Engineer: The target is bacterial thioredoxin: MMFFKKKKAKVKAVELTDANFDDIVMAENRPMLIDFWAPWCGPCKVMGPIVDELARELEATAFVAKINVDQNPKLSQHFQIRSIPTFLLVHNQQVVQRFQGMVPKPQLKQLLEELAAHAPVEDEEE

The starting nanobody, numbered sequentially along its chain, is: DVQLQASGGGSVQAGGSLRLSCVASQNIARFLALGWYRQVPGSQRERVALIGINSTTYAGSVEGRFTISRDNAKNSIYLQMNNLKPEDSAVYYCRAESSHGYWGQGTQVTVSS

The predicted pose of the binder on its target:
Amino acid sequence: MMFFKKKKAKVKAVELTDANFDDIVMAENRPMLIDFWAPWCGPCKVMGPIVDELARELEATAFVAKINVDQNPKLSQHFQIRSIPTFLLVHNQQVVQRFQGMVPKPQLKQLLEELAAHAPVEDEEE
Amino acid sequence: DVQLQASGGGSVQAGGSLRLSCVASQNIARFLALGWYRQVPGSQRERVALIGINSTTYAGSVEGRFTISRDNAKNSIYLQMNNLKPEDSAVYYCRAESSHGYWGQGTQVTVSS
């Protein structure tokens, strides 16, 4: 059985910034992966293409994004980014998991697929 | 899950001010959006204010009079309500913006004319 590696070659991780974060994230219902990175960070450069691959492979089921910490001090401060790369997993507009350092692609993919398998529940009065 | 407790409601004359507080049981920095809602008996809950990481949004009926704020160090959000009108009378709720419907315990605001 042969997989085709790319279904949509133009899809890549979305760039989130201090200016667009709230609007994009509040409109997004899929689970999210957010990669905090910088151009001076060697391990970040290794992970960048991998994160873009995840964006393409999971386009229907996950939202994949990157934040340049040098250009986005408010987001970096809010999430207390102390080392890079840092990855956040977001589900239902809340951070559900955080990783510091490089993470294998299969692990990130599995986590996003597991989150996507959980249907959002409707709001109910308690 | 996060438990939210709203307080600061009460009775006030029109034109007056109140400050509502909502304290969370966990670190609220993990939530990307937090909000205040209000409900008049027999009506659906109405979102009054929303705060993201870098932005705030208000219902048109309260814009310019209400201010939402967040203090992550105290695990709290606030709603400063100025120039109150009888139409603002309602039970006010706070909530983390998620699909799970985490509601704060409501606090009654009553504005007399």
């Amino acid at each position: 059985m042969m997989f085709f590696k790319k279904k949509k070659a133009k899809v890549k991780a979305v760039e989130l910034t201090d200016a667009n974060f709230d609007d994009i994230v509040m409109a997004e219902n899929r689970p999210m992966l957010i990669d905090f990175w910088a151009p001076w960070c060697g391990p970040c450069k290794v992970m960048g293409p991998i994160v873009d691959e995840l964006a393409r492979e999971l386009e229907a089921t996950a939202f994949v994004a990157k934040i340049n910490v040098d250009q986005n001090p408010k987001l970096s401060q809010h999430f207390q980014i102390r080392s890079i790369p840092t990855f956040l997993l977001v589900h239902n507009q809340q951070v559900v998991q955080r990783f510091q350092g490089m993470v294998p692609k299969p692990q990130l993919k599995q986590l996003l697929e597991e989150l996507a398998a959980h249907a959002p529940v409707e709001d109910e009065e308690e | 899950d996060v438990q939210l407790q709203a307080s600061g409601g009460g009775s006030v004359q029109a034109g007056g001010s109140l400050r509502l507080s909502c304290v969370a049981s966990q670190n609220i920095a993990r939530f990307l959006a937090l909000g205040w809602y209000r409900q008049v008996p027999g009506s659906q809950r109405e979102r009054v204010a929303l705060i993201g990481i870098n932005s705030t949004t208000y219902a048109g009926s309260v814009e310019g009079r209400f201010t939402i704020s967040r203090d992550n160090a105290k695990n709290s959000i606030y709603l400063q309500m100025n120039n109150l009108k009888p139409e603002d009378s309602a039970v006010y709720y706070c909530r983390a913006e998620s699909s799970h419907g985490y509601w704060g315990q409501g606090t009654q605001v009553t504005v007399s004319s």

Analyst: All structures here, and every verdict on whether a mutation helps, harms or preserves binding, are computed rather than measured.

Engineer: What does N54R do in the binder's CDR2?

Analyst: Predicted affinity decreases. Like asparagine, arginine hydrogen bonds to the backbone of target D18 and lies against target K74. It also puts a positive charge beside that lysine, and the repulsion probably outweighs its added packing with D18.

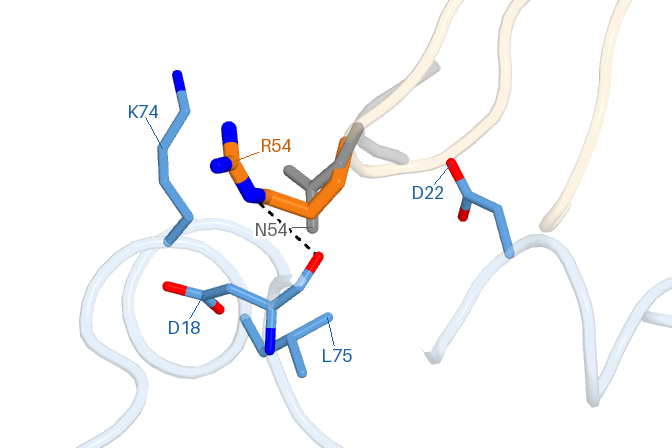
N54R is shown with the old side chain gray, the new one orange, and target D18, D22, K74 and L75 blue. Dashes in these pictures mark polar contacts in a single prediction; the description keeps to bonds found in a majority of the models.

Engineer: And I53V, next door?

Analyst: Predicted affinity is about the same, so the parent stays. The shorter valine loses target L75 but still meets target F21 and H78, which appears to be enough.

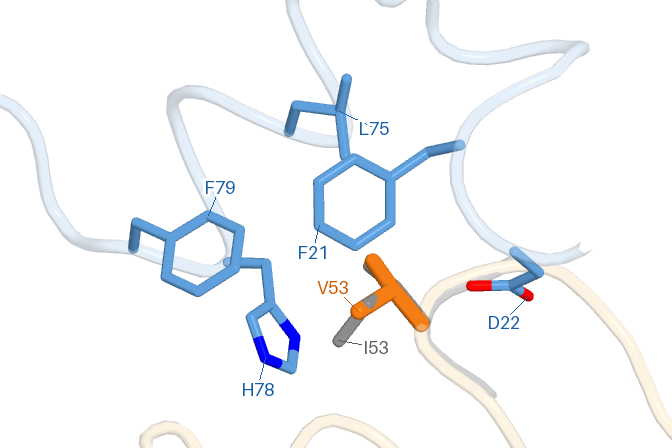
I53V is shown with target F21, L75 and H78.

Engineer: What about L32T in CDR1?

Analyst: It is predicted to be roughly neutral and is not kept. Leucine sits among target F21, V25, F79 and V90, pairing its backbone with target Q93. Threonine gives up F79 and V90 but adds hydrogen bonds to Q93, which may offset the lost hydrophobic contact.

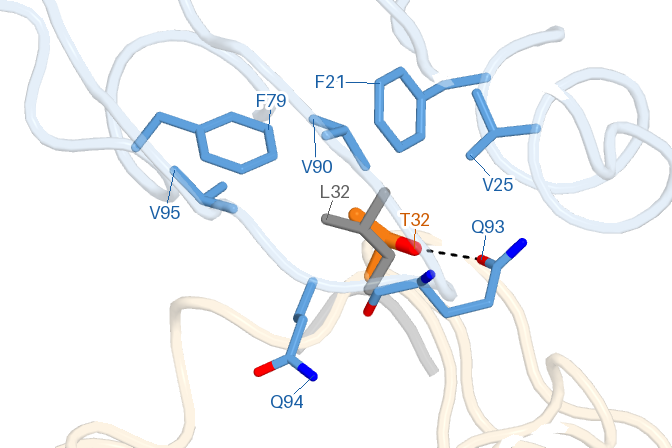
L32T appears among target F21, V25, F79, V90 and Q93.

Engineer: How does R30K fare in the same loop?

Analyst: There is little predicted change, and arginine stays. Lysine loses the hydrogen bond to target Q94 but preserves the backbone pairing with target V95, suggesting that the Q94 bond is dispensable.

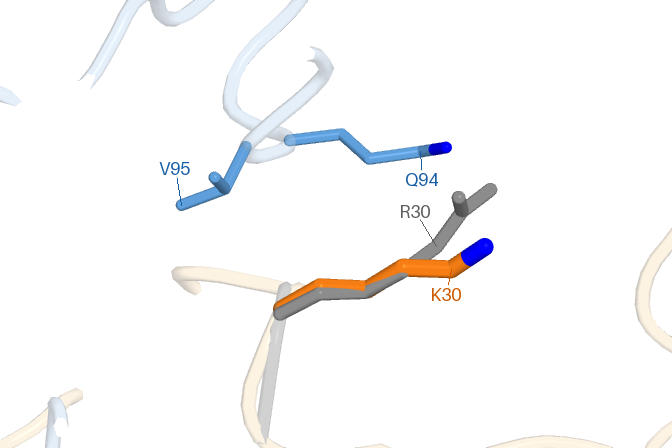
R30K is drawn beside target Q94 and V95.

Engineer: Back at position 32, what happens with L32S?

Analyst: Predicted affinity decreases sharply. This candidate cannot be placed reliably on the target, so its contacts are unknown. Serine lacks threonine's methyl group and plausibly offers too little nonpolar surface for target F21 and V25.

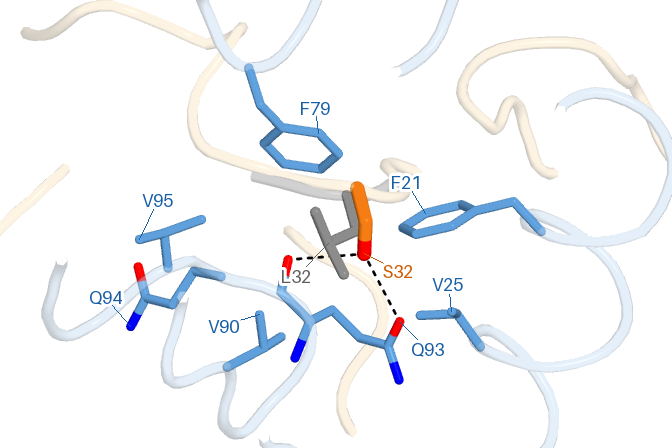
L32S is shown with target F21, V25, F79 and V90.

Engineer: What does S98T do in CDR3?

Analyst: The complex is predicted to be about as stable as before, so serine remains. Serine only grazes target N92 and Q94, while threonine rests against N92 to no evident benefit.

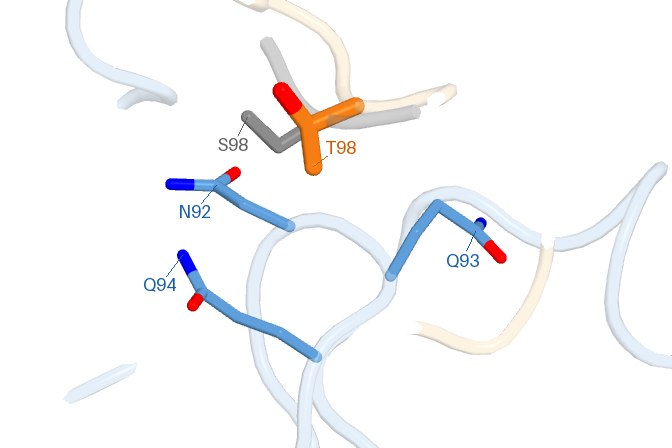
S98T appears beside target N92, Q93 and Q94.

Engineer: And A29K in CDR1?

Analyst: It is predicted to destabilize the complex. The backbone hydrogen bond to target H78 survives, and lysine adds packing against that histidine, so the contacts do not explain the loss.

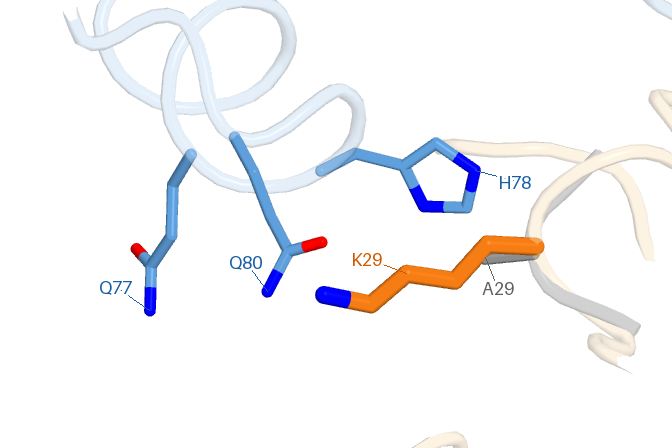
A29K is drawn with target Q77, H78 and Q80.

Engineer: How about I53L in CDR2?

Analyst: Predicted affinity decreases. Leucine keeps target F21 and H78 but trades L75 for F79. Valine also lost L75 without a penalty, so shape is the likelier cause: isoleucine and valine branch right next to the backbone, whereas leucine branches farther out.

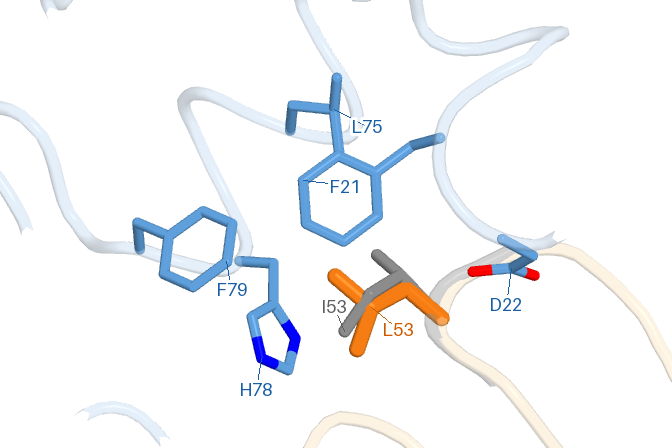
I53L is shown among target F21, L75, H78 and F79.

Engineer: What follows from R95Y, at the base of CDR3?

Analyst: A large decrease in predicted affinity. Arginine has no persistent target contact in this parent, and the tyrosine candidate has no dependable bound arrangement. The ring might disturb how CDR3 sits, but no contact establishes that.

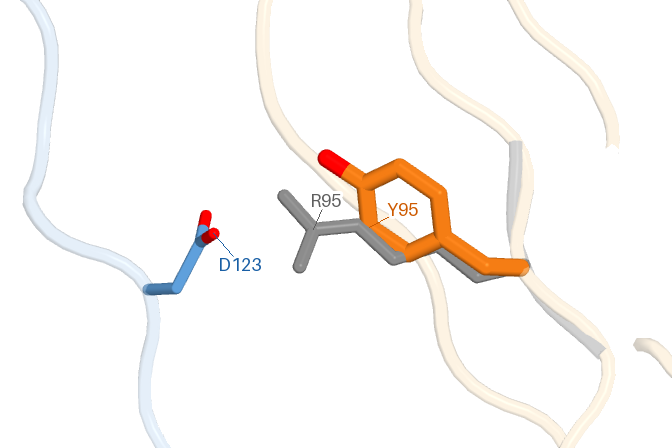
R95Y is laid onto the parent's pose, with target D123 drawn.

Engineer: Farther along CDR3, what does H100P do?

Analyst: Predicted affinity increases, and this candidate becomes the parent. Neither histidine nor proline does more than brush the target. However, neighbouring binder S99 gains backbone hydrogen bonds to target N92, while binder L32 loses target F79 and V90. Proline restricts the backbone, so it may hold the loop in a shape suited to N92.

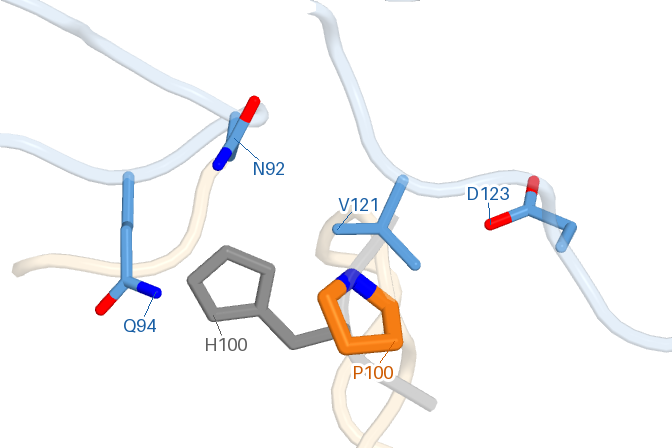
H100P appears with target N92, Q94, V121 and D123.

Engineer: On that parent, how does N54K fare?

Analyst: The mutation is predicted to destabilize the complex. Lysine stays against target K74 but loses asparagine's hydrogen bond to the backbone of target D18. As with arginine, a long, positive side chain seems poorly suited beside K74.

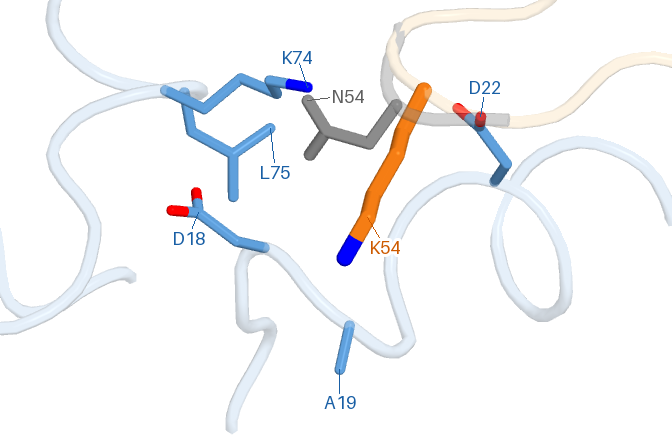
N54K is drawn with target D18, D22 and K74.

Engineer: And N54Y?

Analyst: Predicted affinity decreases greatly. Tyrosine replaces the bond to target D18's backbone with hydrogen bonds to its side chain and to the backbone of target K74. Those contacts do not explain so large a loss. Since tyrosine is neutral, bulk may be the problem shared by all the replacements here.

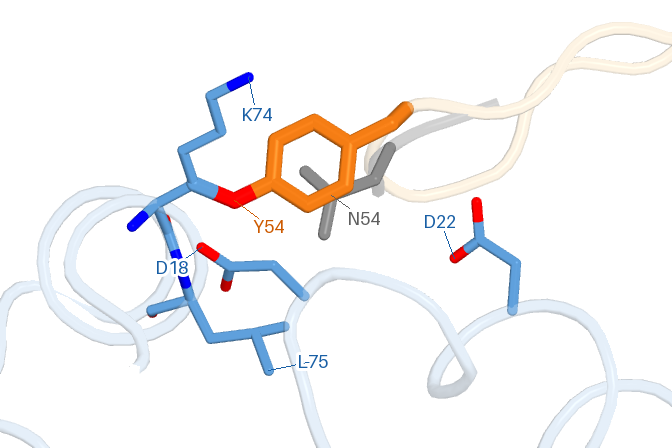
N54Y is shown beside target D18, D22 and K74.

Engineer: What about I53T?

Analyst: A less stable complex is predicted. Threonine swaps target L75 for F79 and adds a hydrogen bond to target D22, but binder A29 and N72 lose their bonds to target H78. Threonine is shaped like the tolerated valine, so its hydroxyl probably suits this largely hydrophobic patch poorly.

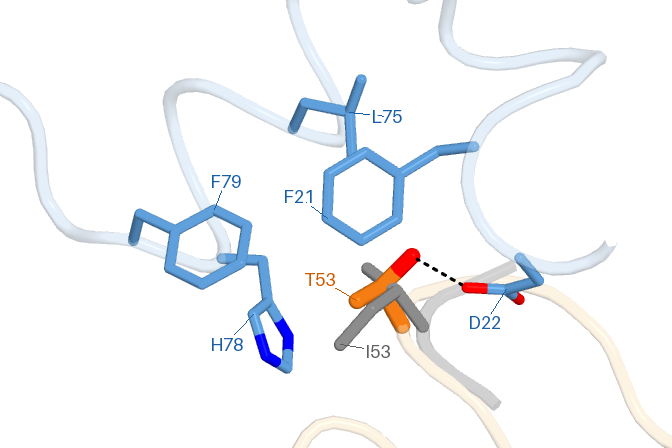
I53T appears among target F21, D22, L75, H78 and F79.

Engineer: Returning to CDR3, what does S98R do?

Analyst: It is predicted to stabilize the complex and joins H100P in the parent. Where serine only skimmed the surface, arginine forms a salt bridge with target D123, hydrogen bonds to target N29 and the backbones of E28 and V121, and lies along target N92, Q93 and E122. Its reach and charge appear to suit this acidic region enough to outweigh binder S99 losing its backbone bonds and packing with N92.

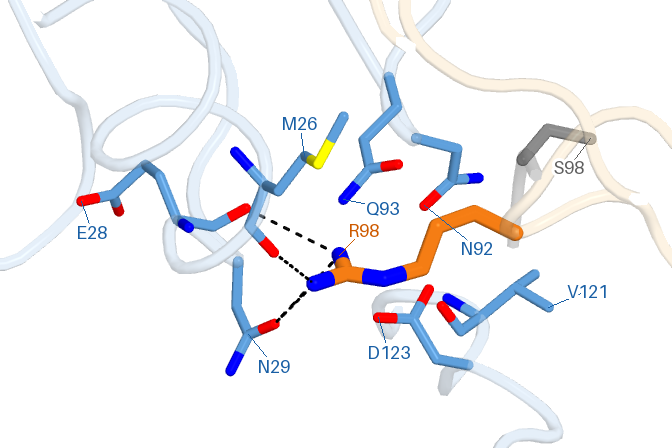
S98R is drawn with target E28, N29, N92, V121 and D123.

Engineer: What happens with R98G?

Analyst: Predicted affinity decreases, so arginine stays. Glycine loses the salt bridge and arginine's hydrogen bonds, leaving only glancing contact with target N92 and Q93. Binder S99 picks up bonds to target N92 and V121, apparently too little to compensate.

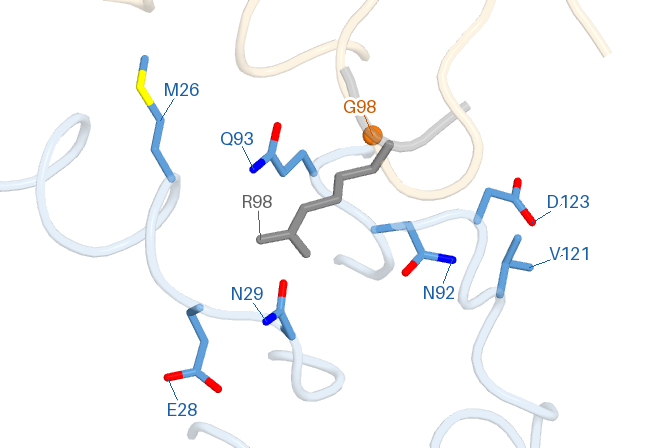
R98G is shown with target E28, N29, N92, V121 and D123.

Engineer: And R95S?

Analyst: This is predicted to destabilize the complex. In the current parent, R95 forms a salt bridge with target E124. Serine loses it, and binder R98 no longer rests against target V121 and D123. Because tyrosine was harmful before that bridge appeared, R95 may also support the loop's shape.

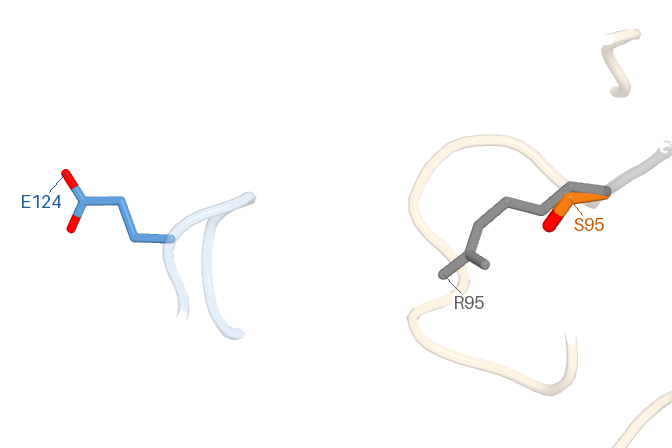
R95S appears beside target E124.

Engineer: How does F31I fare in CDR1?

Analyst: Predicted affinity is essentially unchanged, and phenylalanine stays. Isoleucine leans on target Q94 as the ring did, so aromaticity seems unnecessary. Binder R98 loses packing with target V121, and binder W103 with target E124, at no clear cost.

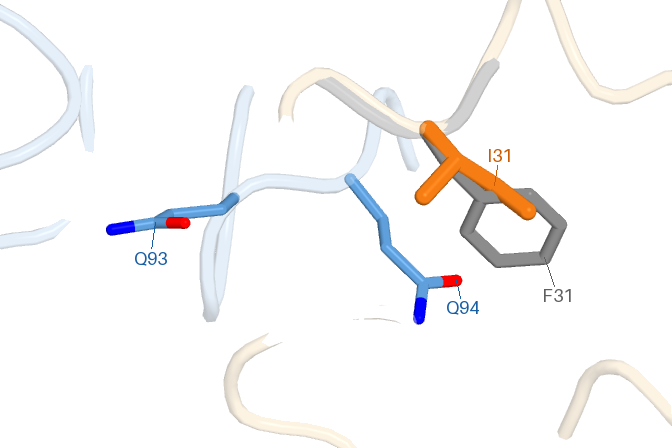
F31I is drawn with target Q93 and Q94.

Engineer: Which design comes out best overall?

Analyst: The one carrying S98R and H100P, with far higher predicted affinity than the start and a confidently modelled interface: DVQLQASGGGSVQAGGSLRLSCVASQNIARFLALGWYRQVPGSQRERVALIGINSTTYAGSVEGRFTISRDNAKNSIYLQMNNLKPEDSAVYYCRAERSPGYWGQGTQVTVSS

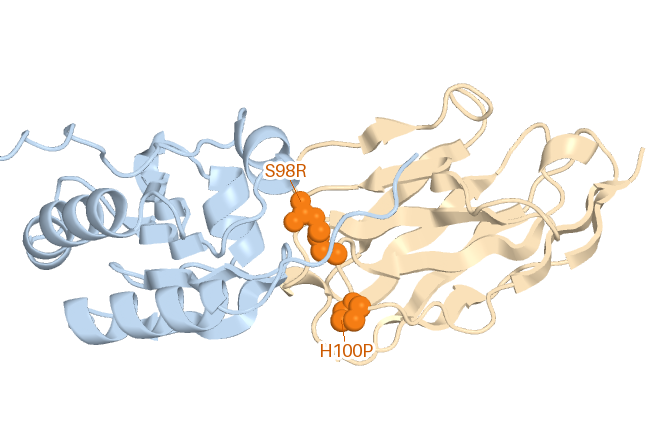
The whole final complex shows the target in pale blue and the binder in pale orange, with the side chains from S98R and H100P as orange spheres.

Engineer: What does this target want from a binder?

Analyst: The predictions favor nonpolar contact around target F21, supplied by binder positions 32 and 53. Position 32 takes leucine or threonine, and 53 takes isoleucine or valine. Around them, CDR1 backbone bonds reach target H78, Q93 and V95, binder A33 and L50 cover target M26, and CDR2 bonds to target D18 and D22, with a compact asparagine preferred at 54. Binder positions 30 and 31 tolerate lysine and isoleucine, respectively.

In CDR3, they favor arginines at 95 and 98, facing E124 and D123 in the target's acidic tail, and proline at 100, probably for loop shape. They disfavor serine at binder position 32, lysine at 29, leucine or threonine at 53, and bulky or positive side chains at 54. Extra contacts alone do not ensure higher predicted affinity: the side chain's size, shape and charge also seem to need to fit the site.